Scientist: Which surface does this nanobody cover on its target, ribosomal RNA large subunit methyltransferase H from a Gammaproteobacteria bacterium?

Target sequence: MRFNILTIENKRPKWATDLFDLYVKRFDKSIQISWTGFDPNKIKRSSKNRSNIHLQGAKLLNSLPHDTIIISLDKEGALWTTQNLKKKFDNWINSSHKDVTFLIGGPEGLSKECLNKSNEIWSLSSLTFAHSFVPVIIIEQLYRVWSMGRNHPYHR

Starting nanobody: QVQLVESGGGLVQAGGSLRLSCAASRRSFNLNGMAWFRQAPGKEREFVAKINLNLGITTYGDSVKGRFTISRDKGKNTVYLQMDSLKPEDTAVYYCAAARQWSDSDSADYFNYWGQGTQVTVSS

Folding the sequences together gives this model.
Amino acid sequence: MRFNILTIENKRPKWATDLFDLYVKRFDKSIQISWTGFDPNKIKRSSKNRSNIHLQGAKLLNSLPHDTIIISLDKEGALWTTQNLKKKFDNWINSSHKDVTFLIGGPEGLSKECLNKSNEIWSLSSLTFAHSFVPVIIIEQLYRVWSMGRNHPYHR
Amino acid sequence: QVQLVESGGGLVQAGGSLRLSCAASRRSFNLNGMAWFRQAPGKEREFVAKINLNLGITTYGDSVKGRFTISRDKGKNTVYLQMDSLKPEDTAVYYCAAARQWSDSDSADYFNYWGQGTQVTVSS
Repeated sequence: MRFNILTIENKRPKWATDLFDLYVKRFDKSIQISWTGFDPNKIKRSSKNRSNIHLQGAKLLNSLPHDTIIISLDKEGALWTTQNLKKKFDNWINSSHKDVTFLIGGPEGLSKECLNKSNEIWSLSSLTFAHSFVPVIIIEQLYRVWSMGRNHPYHR
Repeated sequence: QVQLVESGGGLVQAGGSLRLSCAASRRSFNLNGMAWFRQAPGKEREFVAKINLNLGITTYGDSVKGRFTISRDKGKNTVYLQMDSLKPEDTAVYYCAAARQWSDSDSADYFNYWGQGTQVTVSS
């Protein structure tokens, strides 16, 4: 199973990449997880100079692998418990899909097109997080629920 | 940890073609990005091309766009740089680079692993 995290991001601090990579190493070969960031300043029309939520959404959607489950991250999405995520994770692993893709928008959020194409819309918390924490939280939560199926002491 | 092995460099006449390859030996599939940079004598290292190993997304430096093509072996940590319509200005040491995670940034600072480089010389 391949998990793809696609983000609209200006900057990726080294601490976030380092922590993400530490969690990548904890999975076995059956789980592949990657983080792909798109700079909003490189996503613009020749006649415009900037971040446009529709152009960002199009970039994310055009970058999707074929036949992927699509999970949009949005503050107005459903809050999932660890047990909700565990059940969804098991369903993804046992599905015919080879990919699960998480979409993370920039400061203005995801386009309506992204939300409409998503299989699920997920709110990580009622709290607001700094943008660079979101991919790290996603991989930590994926590791947590994966470890539960392996009888690992990580989840208590 | 990740070792990058470049091959395919050499001498070629202007207007000719050359294909470079780079394999990430022994290591895991934890790489999401591979790239080519080049450095001519007395110049700073220049971004040439990069590819997302999971999604196949490619980007190119302005000086090589339309002449160079980066590609990958699907399911492997091996990339190729097809260089067409070569010019004397393309003469440089070409470095393969790899990153665990991919970014749109062309900065060398995003790449964790570097090959030793291969010489490409384009004669007039």

Colleague: It covers a strand edge around target Trp35 to Phe38, plus neighbouring loops and helices. The binder's CDR3 pairs with that strand backbone to backbone, with CDR1 and CDR2 alongside. Numbering runs sequentially along each chain, not by an antibody scheme. All structures and binding outcomes here are computed, and none has experimental support. Each trial mutates the best design so far, and only improvements carry forward.

Scientist: Rate W102M+S105W in CDR3: does it help, hurt or do nothing?

Colleague: It is predicted to hurt. Binder Met102 keeps the backbone hydrogen bonds but loses the old ring's packing against target Thr36 and Phe38. Binder Trp105 reaches target Glu9 to Lys11 and Asp39, while binder Asn32 lets go of the strand. Neither mutation can be blamed alone.

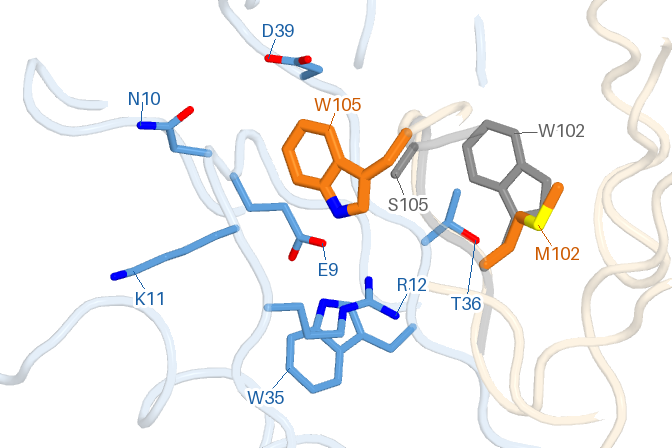
W102M+S105W, with old side chains gray, new ones orange and target residues, including Glu9, Thr36 and Asp39, blue. Here and below, any dashes link polar atoms that lie close in one sampled model; only those that persist from model to model count as bonds in the text.

Scientist: What's W102Y+N112D likely to do to binding?

Colleague: Likely enhance it, so both CDR3 mutations are kept. Binder Tyr102 preserves the backbone bonds to target Arg12, Trp35 and Gly37 and still rests on Thr36, though it leaves Phe38. Binder position 112 has no lasting contact before or after. Hydrogen bonds come and go elsewhere, and the contacts don't clearly explain the gain.

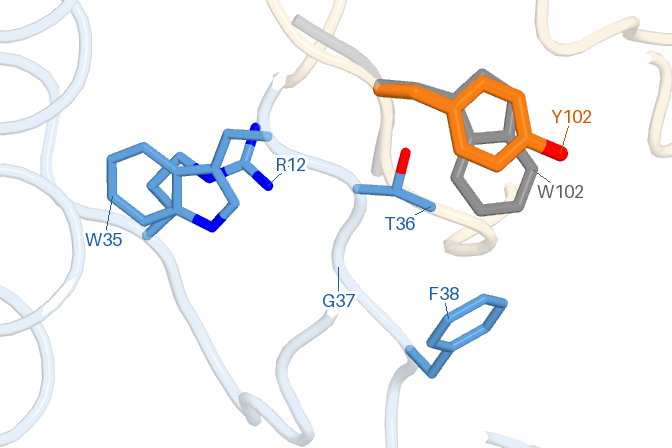
W102Y beside target Arg12 and Trp35 to Phe38.

Scientist: Would you expect S103Y to loosen the binder's hold?

Colleague: No, the predicted hold tightens, and the mutation is kept. Binder Ser103 only grazes target Gly37. Tyrosine lies against target Glu9, Arg12, Gly37 and Asp39 and hydrogen-bonds to the backbone of Glu9, Asn10 and Lys11. A long ring with a polar tip probably suits this space between strand and loop.

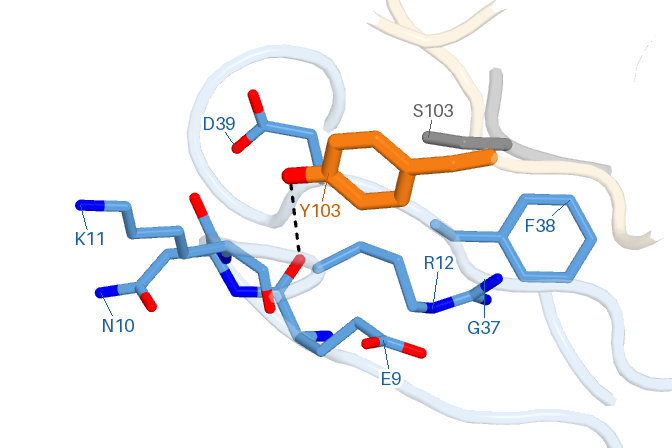
S103Y among target Glu9 to Arg12 and Gly37 to Asp39.

Scientist: Weaker or stronger: the binder with Y102W+Y103E?

Colleague: Much weaker, by prediction. Binder Trp102 makes the same contacts as the tyrosine, but Glu103 touches only target Arg12 and loses the bonds to the loop backbone. That points toward position 103, though this trial doesn't isolate it.

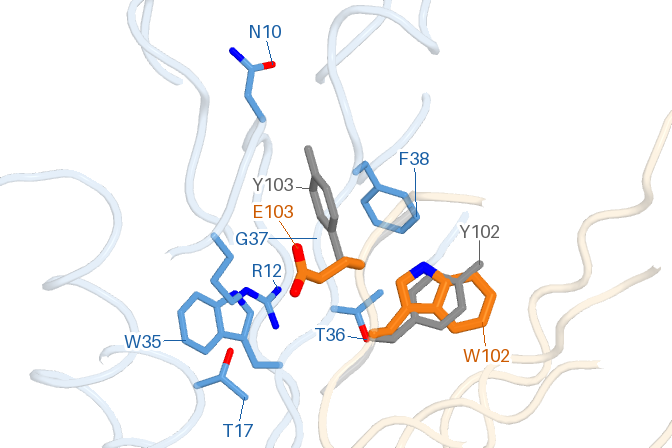
Y102W+Y103E near target Asn10, Arg12 and Trp35 to Phe38.

Scientist: Can you tell me whether F29G+K50D+D104N makes it a weaker binder?

Colleague: It is predicted to be stronger, in fact, and all three carry forward. In CDR1, Gly29 gives up a contact with target Lys25. In CDR2, Asp50 makes no steady contact but removes a positive charge near target Lys42, plausibly easing repulsion. In CDR3, Asn104 trades a salt bridge with that lysine for a hydrogen bond to the target's Asp39 backbone.

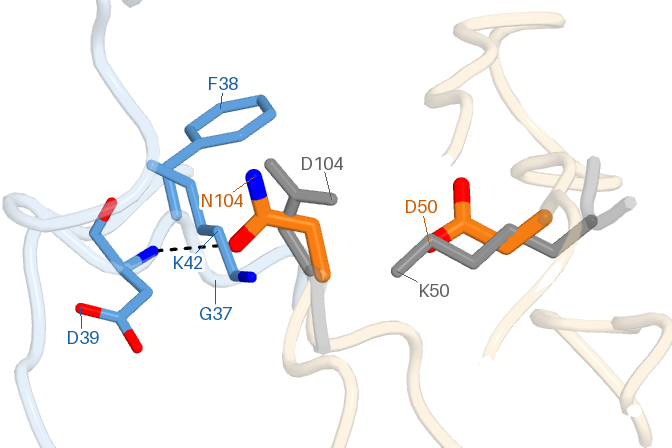
K50D+D104N with target Gly37, Phe38, Asp39 and Lys42.

Scientist: How would you rate L55V+R100Y: helpful, harmful or neutral?

Colleague: Very harmful in the model. In CDR2, Val55 still touches target Pro65. In CDR3, Tyr100 stays against target Asp21 but cannot replace arginine's salt bridges to Asp18 and Asp21. Losing those on an acidic stretch of helix is a plausible cause, although binder Asn54 also loses hydrogen bonds and the valine may contribute.

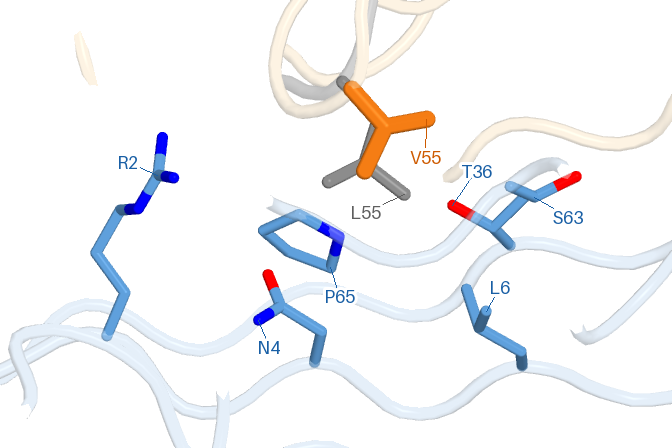
L55V near target Arg2, Asn4, Thr36 and Pro65.

Scientist: What's N104D likely to do to binding?

Colleague: Likely nothing, so the binder keeps Asn104. Both side chains lie against target Phe38 and bond to the Asp39 backbone, and pairing with Gly37 persists. This suggests that the earlier triple mutation owes its gain to F29G, K50D or both.

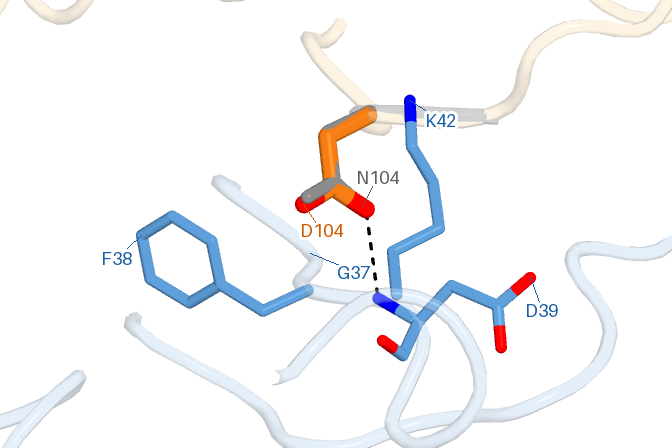
N104D beside target Gly37, Phe38, Asp39 and Lys42.

Scientist: Would you expect D106Y in CDR3 to loosen the hold?

Colleague: No, the computed hold is about the same, and binder Asp106 stays. Tyrosine loses the salt bridge to target Lys42 but still leans on that residue, so the charge pair appears dispensable.

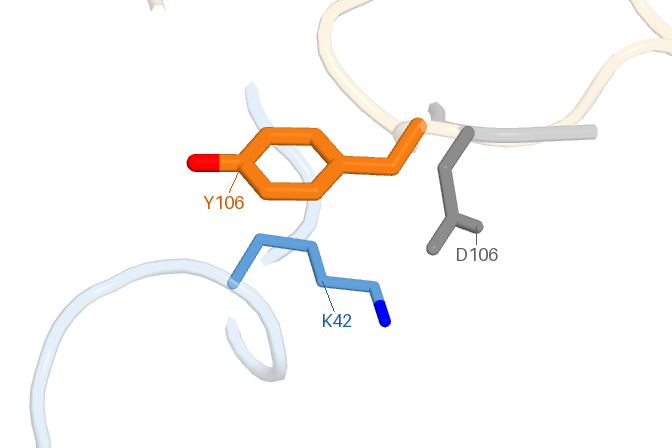
D106Y next to target Lys42.

Scientist: Is the binder weaker or stronger with Q101N in CDR3?

Colleague: Far weaker, the prediction says. Binder Gln101 nestles against target Thr17, Phe20 and Trp35 and hydrogen-bonds to the Trp35 backbone. Asparagine, one carbon shorter, retains only the Trp35 packing from that set. New bonds to target Arg12 and Asp21 apparently don't compensate.

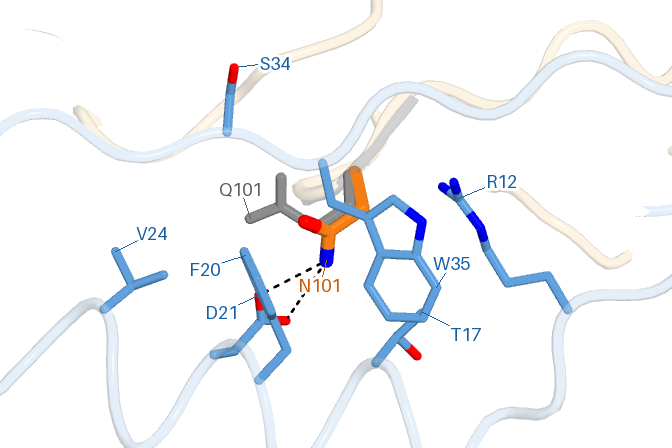
Q101N among target Thr17, Phe20, Asp21 and Trp35.

Scientist: I wonder whether L55W+Y103L+N104Y makes it a weaker binder.

Colleague: Yes, a far weaker one by prediction. The model cannot place this binder reliably, so there are no new contacts to read. Leucine lacks the hydroxyl of binder Tyr103, and larger rings might crowd target Pro65 and Phe38, but that is conjecture.

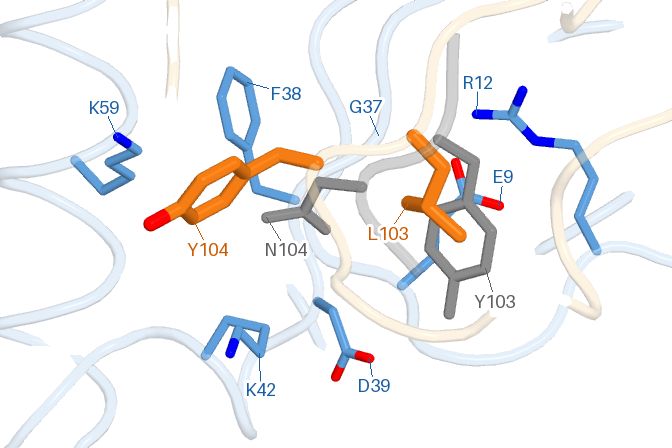
Y103L+N104Y with target Glu9, Arg12, Phe38 and Asp39.

Scientist: Rate Q101Y: does it help, hurt or do nothing?

Colleague: It hurts predicted binding. Binder Tyr101 contacts target Phe20, Asp21, Val24 and Trp35 and bonds to Arg12 and Asp21. Like asparagine, though, it loses target Thr17 and the bond to the Trp35 backbone. Since both smaller and larger residues fall short, glutamine's particular reach and amide seem to matter.

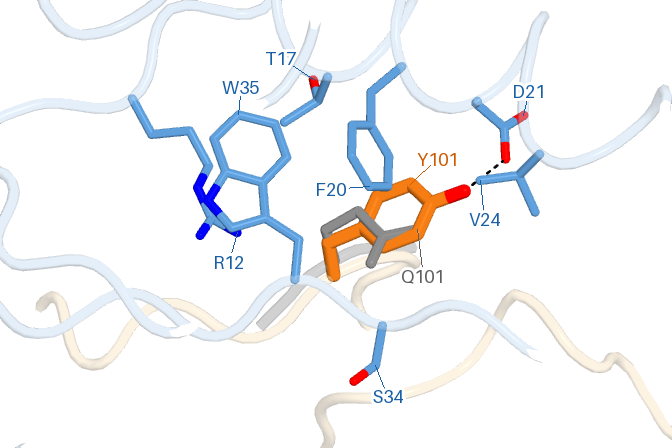
Q101Y among target Thr17, Phe20, Val24 and Trp35.

Scientist: What's the likely effect of L55H on binding?

Colleague: It is expected to diminish it. Binder Leu55 sits against target Pro65, whereas the more polar histidine meets Asn4 instead. Binder Gln101 also slips off target Thr17. A nonpolar contact with the proline may be the better fit.

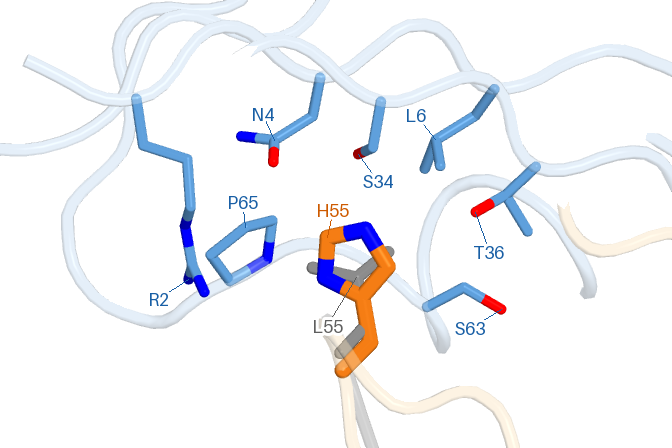
L55H near target Asn4, Leu6, Ser63 and Pro65.

Scientist: Would you expect I57V in CDR2 to loosen the hold?

Colleague: No, the modelled hold is essentially unchanged, so binder Ile57 remains. Valine still reaches target Phe38 and Ser63, suggesting that isoleucine's extra carbon adds little.

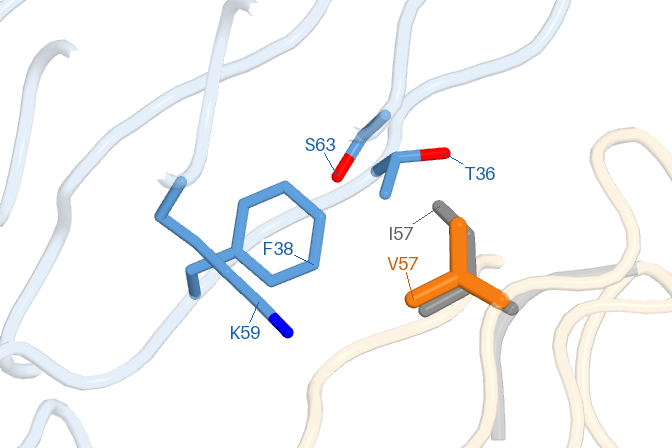
I57V beside target Thr36, Phe38, Lys59 and Ser63.

Scientist: Weaker or stronger with I57V+Y102V+Y103H?

Colleague: Much weaker, as computed. Binder Val102 keeps the tyrosine's contacts, but Val57 now only brushes target Ser63. Binder His103 bonds to the target's Glu9 backbone while losing Asn10, Lys11 and Arg12. I57V is neutral alone, so suspicion falls on the CDR3 mutations or the combination.

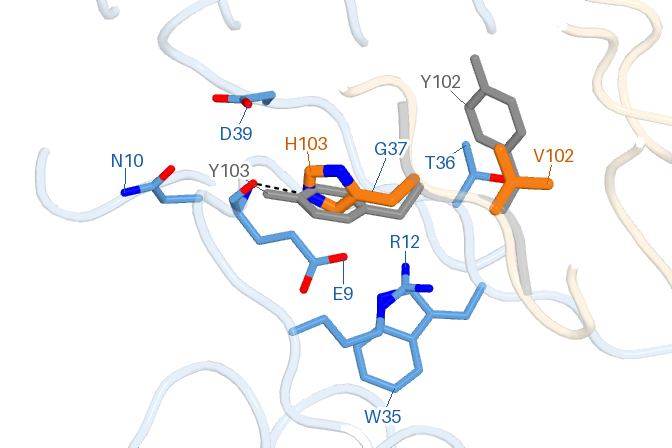
Y102V+Y103H with target Glu9, Asn10, Arg12 and Trp35 to Gly37.

Scientist: Can you tell me if Q101L+Y102F+Y110I weakens the binder?

Colleague: Yes, it is predicted to weaken it greatly. No dependable bound arrangement emerges, so contacts can't tell us why. The mutations remove binder Gln101's amide, Tyr102's hydroxyl and the Tyr110 ring that rests on target Arg12, and any of these CDR3 losses could matter.

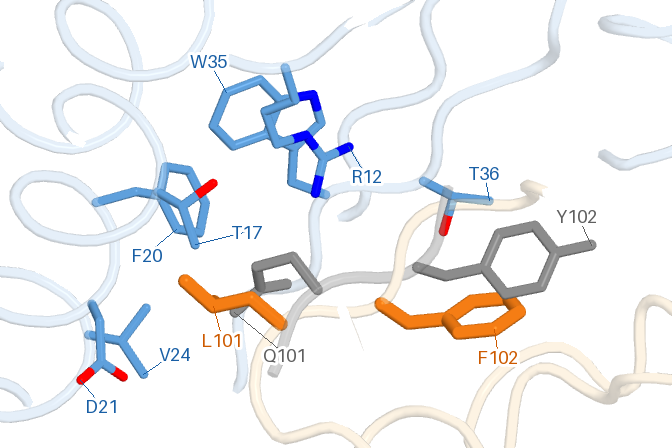
Q101L+Y102F near target Arg12, Thr17, Phe20 and Trp35.

Scientist: How does I57L+Y102L+Y103V rate: helpful, harmful or neutral?

Colleague: Very harmful to predicted binding. Binder Leu57 keeps its contacts with target Phe38 and Ser63, but binder Leu102 retains only the backbone pairing with target Gly37. Binder Val103 touches target Arg12 and Gly37 without bonding to the loop. Replacing both rings probably leaves CDR3 less well seated, though their effects can't be separated.

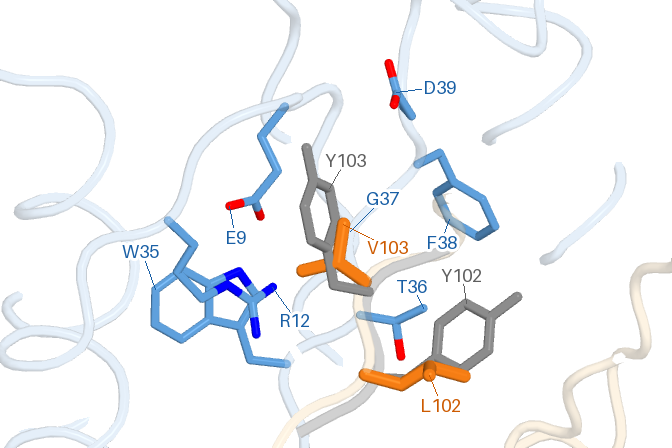
Y102L+Y103V beside target Glu9, Arg12 and Trp35 to Asp39.

Scientist: Which design is best overall?

Colleague: The one carrying F29G+K50D+W102Y+S103Y+D104N+N112D. It is predicted to bind far better than the starting nanobody, and its interface is modelled with confidence.

Final sequence: QVQLVESGGGLVQAGGSLRLSCAASRRSGNLNGMAWFRQAPGKEREFVADINLNLGITTYGDSVKGRFTISRDKGKNTVYLQMDSLKPEDTAVYYCAAARQYYNSDSADYFDYWGQGTQVTVSS

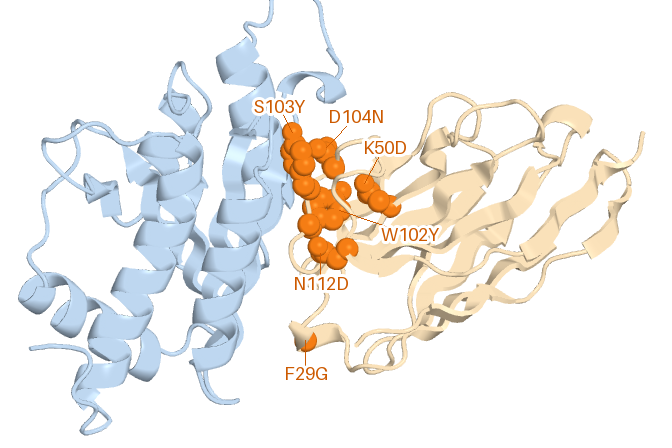
The whole final complex, with the target pale blue, the binder pale orange and side chains that differ from the start as orange spheres.

Scientist: What does this target want from a binder?

Colleague: The predictions favor a CDR3 whose backbone, at positions 102 and 104, pairs with the target strand at Trp35 and Gly37. The clearest side-chain preferences are binder Gln101, reaching between helix and strand, and Tyr103, spanning strand and loop. Tyrosine at binder position 102, arginine at 100 facing target Asp18 and Asp21, and no positive charge at binder position 50 also look favorable, though that evidence comes only from combined mutations.

In CDR2, they favor leucine over histidine at binder position 55, against target Pro65. The binder has some latitude elsewhere: isoleucine or valine at 57, asparagine or aspartate at 104, and aspartate or tyrosine at 106. They argue against shortening or enlarging binder Gln101, and against combinations that give up Arg100's salt bridges or Tyr103's bonds to the target's loop backbone.